The target is a DUF3368 domain-containing protein from Methanobrevibacter, and the binder is a minibinder of 79 residues.

Target sequence: MSDDVFYDTDCLSCFVSIGDVLILKELFKKIFIPYEVYREFSRVYILKERIDEMVSEGFLEVVDFDIESKTYDFFTELRNGKLTGRMIGNGEAAAIALAVENNGILASNNTKDVIEAVNIYGITRIRTGDILVKAFNLGIITRKEGDEIWRKMLNQKRFLTEKSFSKYLKKHPDNKF

Starting binder sequence: MKLLTLAEVEAEIQALNAEGDRKKQEIKAEYRAAKREARAAGGSPEVFQEIKDYMKDKQKVLSVSHYRKLQAVRARLKN

Modelled complex:
Amino acid sequence: MSDDVFYDTDCLSCFVSIGDVLILKELFKKIFIPYEVYREFSRVYILKERIDEMVSEGFLEVVDFDIESKTYDFFTELRNGKLTGRMIGNGEAAAIALAVENNGILASNNTKDVIEAVNIYGITRIRTGDILVKAFNLGIITRKEGDEIWRKMLNQKRFLTEKSFSKYLKKHPDNKF
Amino acid sequence: MKLLTLAEVEAEIQALNAEGDRKKQEIKAEYRAAKREARAAGGSPEVFQEIKDYMKDKQKVLSVSHYRKLQAVRARLKN
Repeated sequence: MSDDVFYDTDCLSCFVSIGDVLILKELFKKIFIPYEVYREFSRVYILKERIDEMVSEGFLEVVDFDIESKTYDFFTELRNGKLTGRMIGNGEAAAIALAVENNGILASNNTKDVIEAVNIYGITRIRTGDILVKAFNLGIITRKEGDEIWRKMLNQKRFLTEKSFSKYLKKHPDNKF
Repeated sequence: MKLLTLAEVEAEIQALNAEGDRKKQEIKAEYRAAKREARAAGGSPEVFQEIKDYMKDKQKVLSVSHYRKLQAVRARLKN
């Protein structure tokens, strides 16, 4: 299994929207998004600036499919529901396709949209909370710092399953990756 | 709305998937032709990215249409 993590828009935006990606840099040497996710970030000026900075630093890699590749075909069949029975968003399908092809980890928050593919293809899936749990367990952040980060993400209207990091940690105390 | 047996639903889905595959190949052929023309005209990396984005957007439209057709067929399954 690869340690590479492939993000969809919603998961990565939790960190990018609050302007604090240092936790990601403490946990990962490099992170990945499909070009389809890059296009979604490019719709919002401040998010595009932050994403482009991460790319210029060599921390974020944007992966673009060749339209004639088998991986692109797989991505389109995930998107249109042919393979799982559920049509999903462009960024979610692209991130799943990359994670499957590279034996990597999917970072995605919307369980409803991705769970069928995760089960069918047997990939590891993590959420924003799981990233914070690992940072906490490694001593990179305290529980109090995690709660403050969580509050900032909620203030940016990010969808999170718990009202605080402390509640998420209580339910999910172990590292997923 | 005519109700279908499981076997009839499966056959209709196979036909829709074959149609989708054919349309996908048409987009790939159009993509190859557009790249060849742009190359002959001395196209820039920006022109090639625009061609790619255009063809990806066309395929996204087909993905939505394909899903809607699949769901319409599945809704016709007899209880």

Every structure and outcome here was computed, not measured: each edit's effect comes from comparing how a structure prediction model scored the interface with and without it.

### Trial 1: Y31R/Q59S

Y31, on the binder's first helix, lay against the target's I67 and E68. Q59, on the second helix, rested on the target's Y72 and T76. The double edit brought a large predicted loss, so the starting design remained the running best. The model placed neither R31 nor S59 dependably. Arginine gives up tyrosine's aromatic ring and serine is much shorter than glutamine, which may have cost contact at both places, but the trial cannot divide the blame.

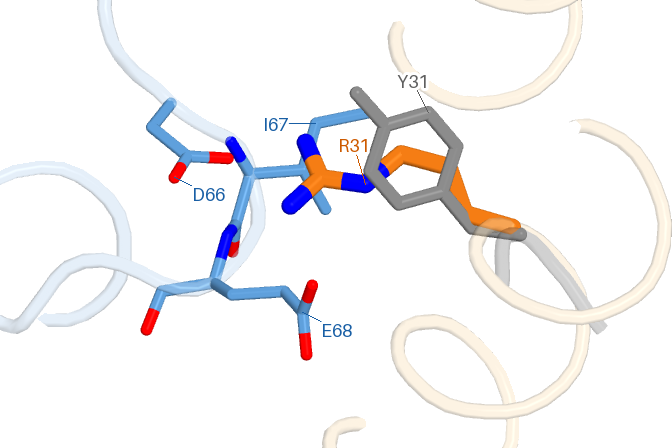
Close-up of Y31R laid onto the earlier design's pose, with the old side chain in gray, the new one in orange and the target's D66, I67 and E68 in blue. These views use one predicted model apiece and draw its polar contacts as dashes; the description keeps to bonds found in a majority of the models.

### Trial 2: D57Y

D57, on the binder's second helix, formed a salt bridge with the target's R39. Changing it to tyrosine gave a predicted loss, and the running best was unchanged. Y57 found no lasting partner on the target. Nearby, binder residues K52 and Q59 gained hydrogen bonds, while N17 and D21 lost their contacts with the target's K82. The likely reason is charge: tyrosine is neutral and cannot replace the acid opposite R39.

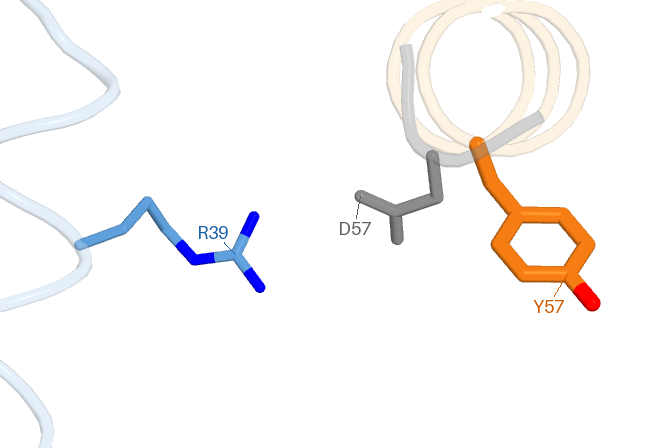
Close-up of D57Y beside the target's R39.

### Trial 3: L70R

L70, near the end of the binder's second helix, made only marginal contact with the target's N80. Its replacement by arginine produced a predicted gain, and L70R was carried forward in the new running best. R70's side chain hydrogen-bonded to the backbone of N80 and also lay against the target's K82. Arginine probably helped because it is long and polar, able to make a hydrogen bond that leucine cannot. The gain came despite the nearby positive charge of K82 and some lost contacts elsewhere.

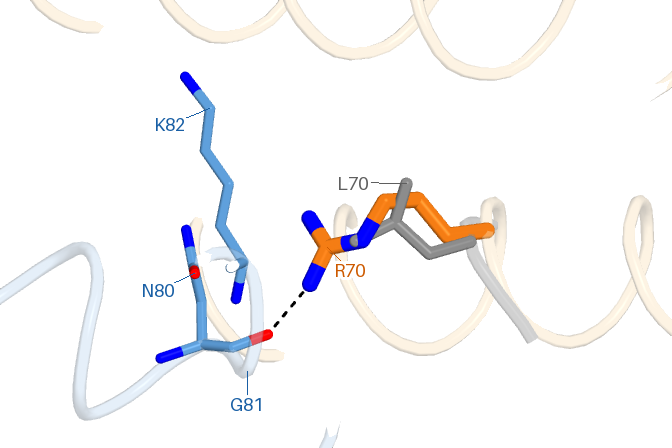
Close-up of L70R with the target's N80, G81 and K82.

### Trial 4: K24L/K56H

Binder residue K24, on the first helix, formed salt bridges with the target's D73 and E77. K56, on the second, did the same with E36 and D64 and also touched I67 and Y72. Together the edits caused a large predicted loss, leaving the running best in place. L24 hardly met D73, and H56 kept Y72 and a hydrogen bond to E36 but lost D64 and I67. Both edits gave up a long, positively charged side chain among acids, a plausible cause, though their shares are unknown.

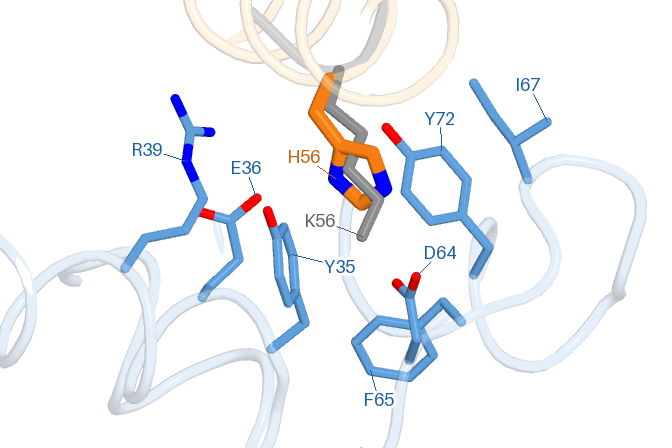
Close-up of K56H with the target's Y35, E36, R39, D64, F65, I67 and Y72.

### Trial 5: R32N/R70Y

R32, on the binder's first helix, paired with the target's E68 through a salt bridge. R70 held the backbone of N80 and lay against K82. Changing both led to a large predicted loss, and neither edit was kept. Neither new side chain received a reliable position. Asparagine has no charge to offer E68, which may be part of the reason; the effect of Y70 cannot be separated.

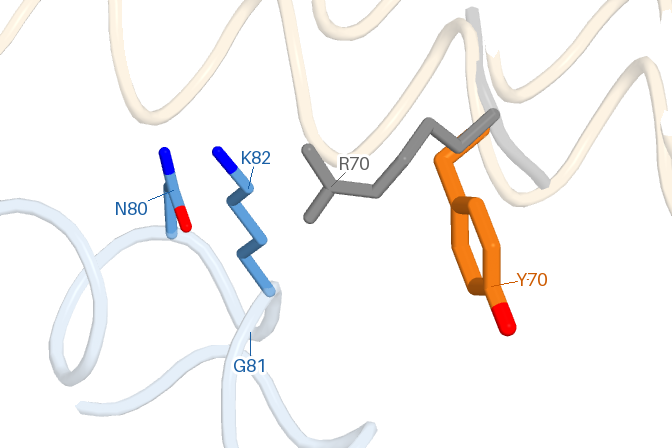
Close-up of R70Y laid onto the earlier design's pose, with the target's N80, G81 and K82.

### Trial 6: K24R

This edit returned to K24 and its salt bridges with the target's D73 and E77, exchanging one positive side chain for another. The result was a large predicted loss, so K24 stayed in the running best. The model gave no trustworthy placement for R24. Charge was conserved, so charge alone does not explain the drop; arginine's bulkier end group may fit less well here, but the contacts do not settle it.

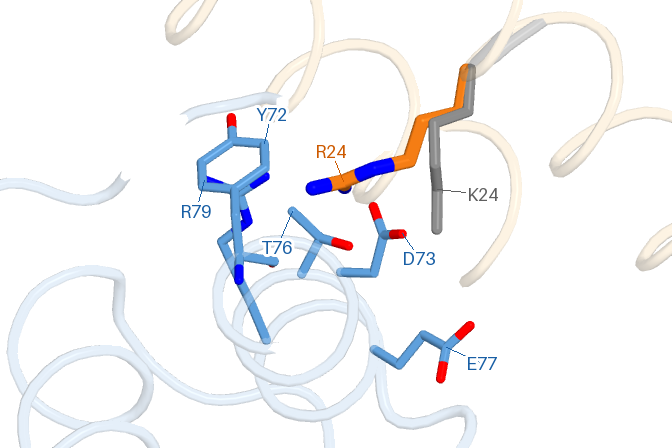
Close-up of K24R laid onto the earlier design's pose, with the target's Y72, D73, T76, E77 and R79.

### Trial 7: D53I

D53, on the binder's second helix, hydrogen-bonded to the target's Y35 and touched R39. Isoleucine in its place meant a predicted loss, and the running best stood. I53 still lay against Y35, but the hydrogen bond and the contact with R39 were gone. An uncharged, nonpolar side chain likely suits this spot poorly because it can neither hydrogen-bond to Y35 nor balance the charge of R39.

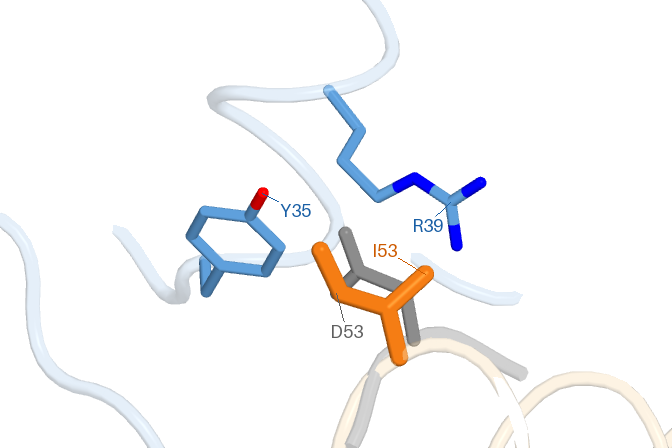
Close-up of D53I with the target's Y35 and R39.

### Trial 8: K24R/R70K

K24R was tried again, now with R70K. In the running best, K24 bridged to the target's D73 and E77, while R70 reached the backbone of N80 and the side of K82. The pair gave a predicted loss, and neither edit was adopted. R24 kept a salt bridge with D73 and hydrogen-bonded to T76, but K70 had no stable target contact. Lysine is as positive as arginine but has fewer hydrogen-bonding groups, which may explain the lost hold at position 70.

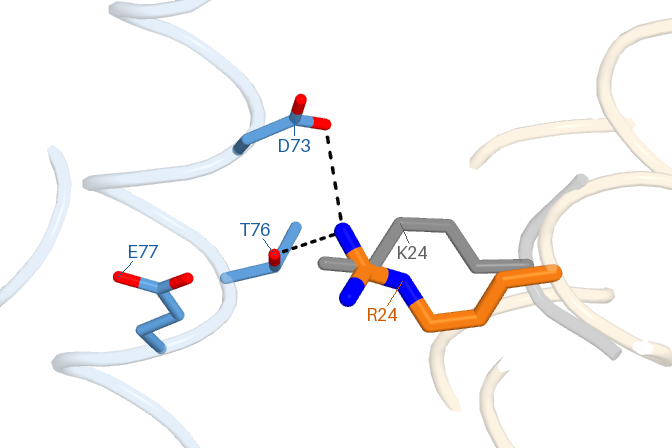
Close-up of K24R with the target's D73, T76 and E77.

### Trial 9: N17R/K60Q

N17, on the binder's first helix, touched the target's K82. K60, on the second, lay against R79 and N90. The combination registered a predicted loss, and the running best did not change. R17 settled on nothing, perhaps because its positive charge is unwelcome near K82. Q60 stayed against R79 and gained a hydrogen bond to N90, so a new contact did not guarantee a better design. Neither edit's effect can be isolated.

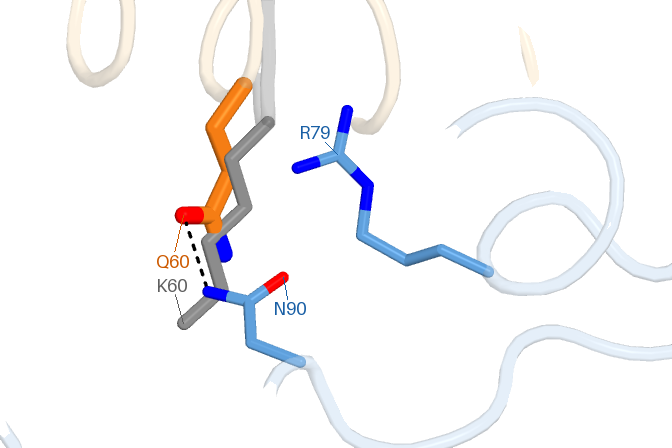
Close-up of K60Q with the target's R79 and N90.

### Trial 10: R32L

Here R32, with its salt bridge to the target's E68, was changed alone. Leucine led to a predicted loss, and R32 was retained. L32 still rested against E68 but could not form the salt bridge. Losing a positive charge opposite an acid is the simplest explanation.

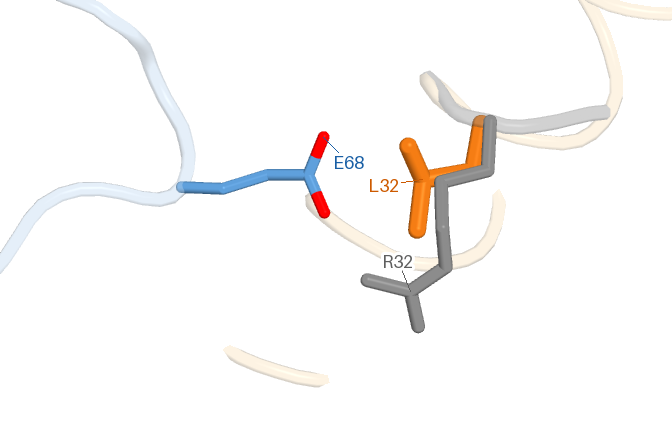
Close-up of R32L with the target's E68.

### Trial 11: D53N/Y67L

D53 hydrogen-bonded to the target's Y35 and touched R39; Y67, farther along the same binder helix, lay against N80 and M87. The two edits together yielded a large predicted loss, and the running best held. N53 still touched Y35 and R39, but without the hydrogen bond, and L67 kept only M87. Binder residue K24 also lost both its salt bridges. The loss of D53's negative charge near R39 may have contributed, but so may the loss of Y67's aromatic ring.

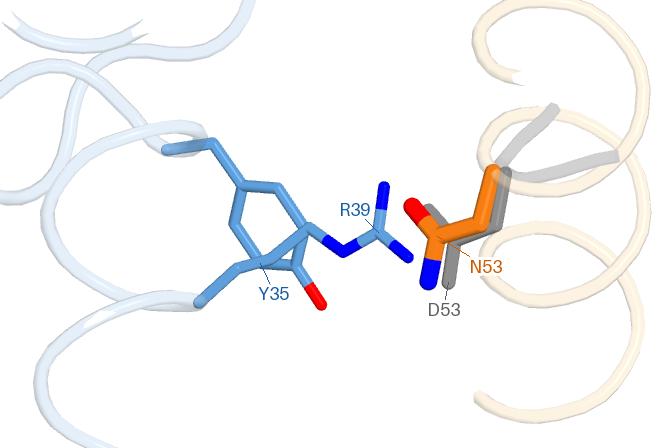
Close-up of D53N with the target's Y35 and R39.

### Trial 12: N17T/Q59R

N17 touched the target's K82, while Q59 lay against Y72 and its backbone hydrogen-bonded to R79. A large predicted loss followed, and both edits were dropped. T17 had no steady partner. R59 looked busy, with a salt bridge to D73, a hydrogen bond to the backbone of I67 and contact with Y72, yet binder residues K24 and K28 lost contacts of their own. The contacts do not explain the size of the loss.

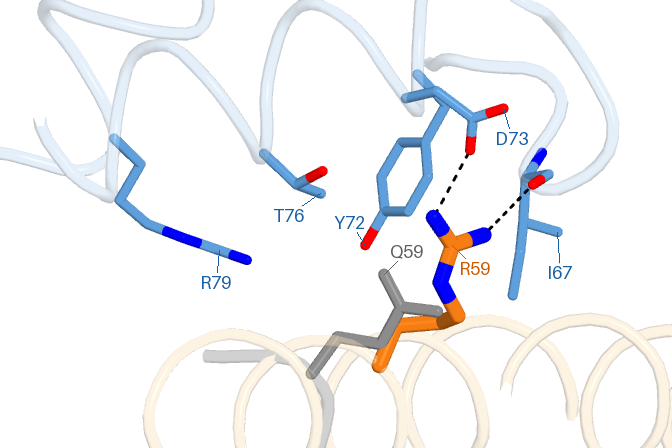
Close-up of Q59R with the target's I67, Y72, D73, T76 and R79.

### Trial 13: Y67H

Y67, against the target's N80 and M87, was changed on its own to histidine. This was a predicted loss, so tyrosine remained. H67 kept M87 and touched R86, but no longer met N80. Histidine is aromatic too, but smaller, so reduced size is a reasonable guess at the cause.

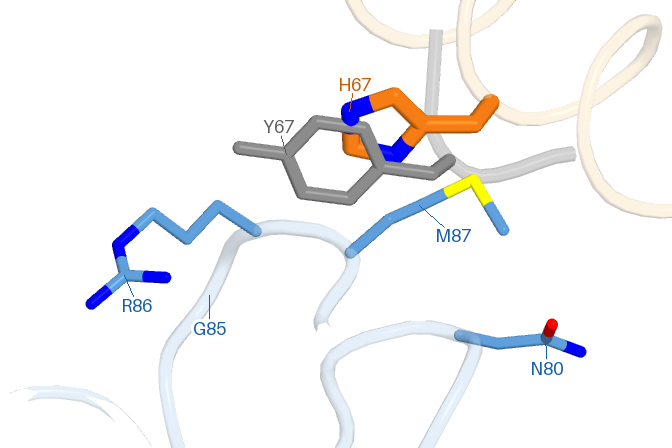
Close-up of Y67H with the target's N80, G85, R86 and M87.

### Trial 14: K60E/S63D

K60 lay against the target's R79 and N90; S63, one turn along the same binder helix, hydrogen-bonded to R79 and touched N80. With both edits came a predicted gain, and the pair joined L70R in the new running best. E60 stayed against R79 and hydrogen-bonded to N90, while D63 formed a salt bridge with R79 and a hydrogen bond to N80. Negative charge near R79 is the likely benefit, though the edits were not tested apart.

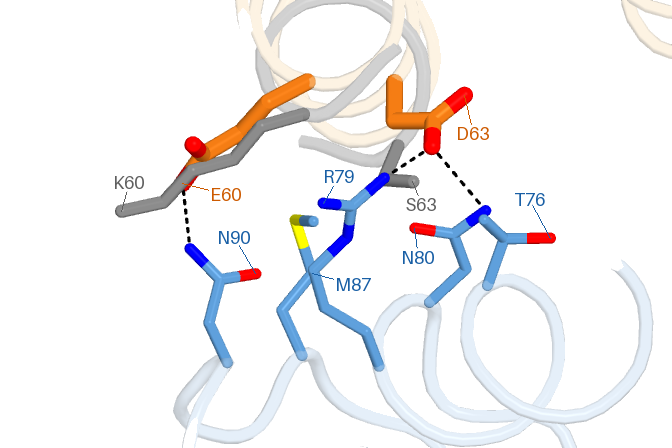
Close-up of K60E and S63D with the target's T76, R79, N80, M87 and N90.

### Trial 15: P45E/K56R

P45, at the start of the binder's second helix, had no steady target contact. K56 bridged to the target's E36 and D64 and lay against I67 and Y72. The outcome was practically level, and the running best was kept. E45 also touched nothing steadily. R56 preserved all of K56's contacts and added a hydrogen bond to the backbone of F65. Arginine keeps lysine's length and charge, which probably explains why so little changed.

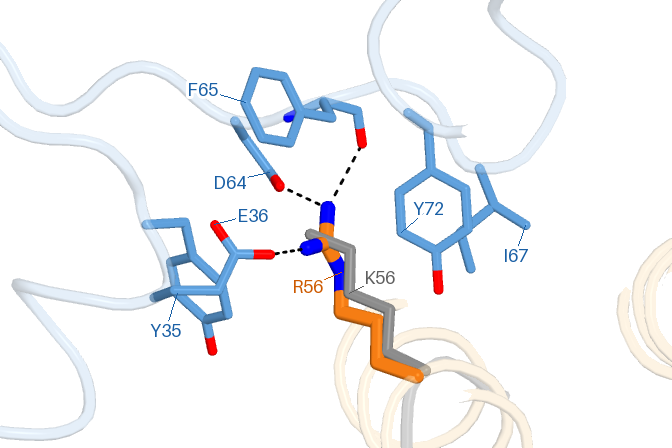
Close-up of K56R with the target's Y35, E36, D64, F65, I67 and Y72.

### Trial 16: K28Y

K28, on the binder's first helix, formed a salt bridge with the target's D73. Its change to tyrosine resulted in a large predicted loss, and the edit was not carried forward. Y28 hydrogen-bonded to D73, but the binder shifted on the target and K35 lost its salt bridge with E68. A neutral side chain gives up the charge pairing with D73, which probably mattered.

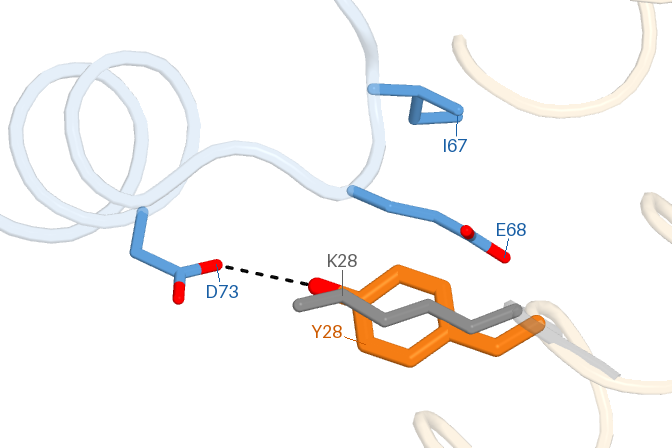
Close-up of K28Y with the target's I67, E68 and D73.

### The best design

The best design overall was the one from trial 14, carrying L70R/K60E/S63D, with a large predicted gain over the start.

Final binder sequence: MKLLTLAEVEAEIQALNAEGDRKKQEIKAEYRAAKREARAAGGSPEVFQEIKDYMKDKQEVLDVSHYRKRQAVRARLKN

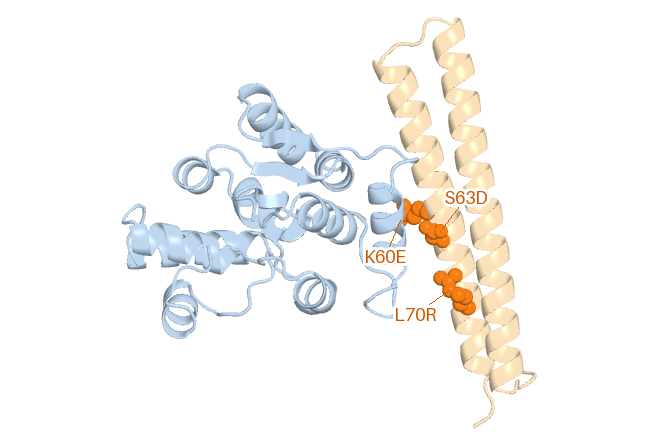
The whole final complex, with the target in pale blue, the binder in pale orange and the side chains that differ from the start as orange spheres.

### What this target wants from a binder

The predictions favor matching charge to two kinds of surface. The target's acids D64, E68 and D73 call for positive side chains. On the binder's first helix, R32 suits E68, while K24 and K28 suit D73. Position 24 seems particular: arginine lost there both alone and in a pair. Position 56 should stay long and positive; arginine was tolerated there alongside P45E.

The target's R39 and R79 call for acids on the second helix. D53 and D57 serve R39, with D53 also holding Y35, and E60 and D63 sit near R79, N80 and N90. The last two are supported only as a pair.

Y67 is best left as a large aromatic residue over M87; Y31, against I67 and E68, probably is too, though it was changed only alongside Q59. Arginine at position 70 was favored over leucine, but its contact is not among the steady ones in the final model, so that explanation is tentative.

What to avoid is neutral or greasy replacements at the charged positions, and added positive charge near K82 or R79 without a clear partner. New contacts alone are a poor guide: edits at positions 17 and 59, always made in pairs, never accompanied a gain, even when R59 made several.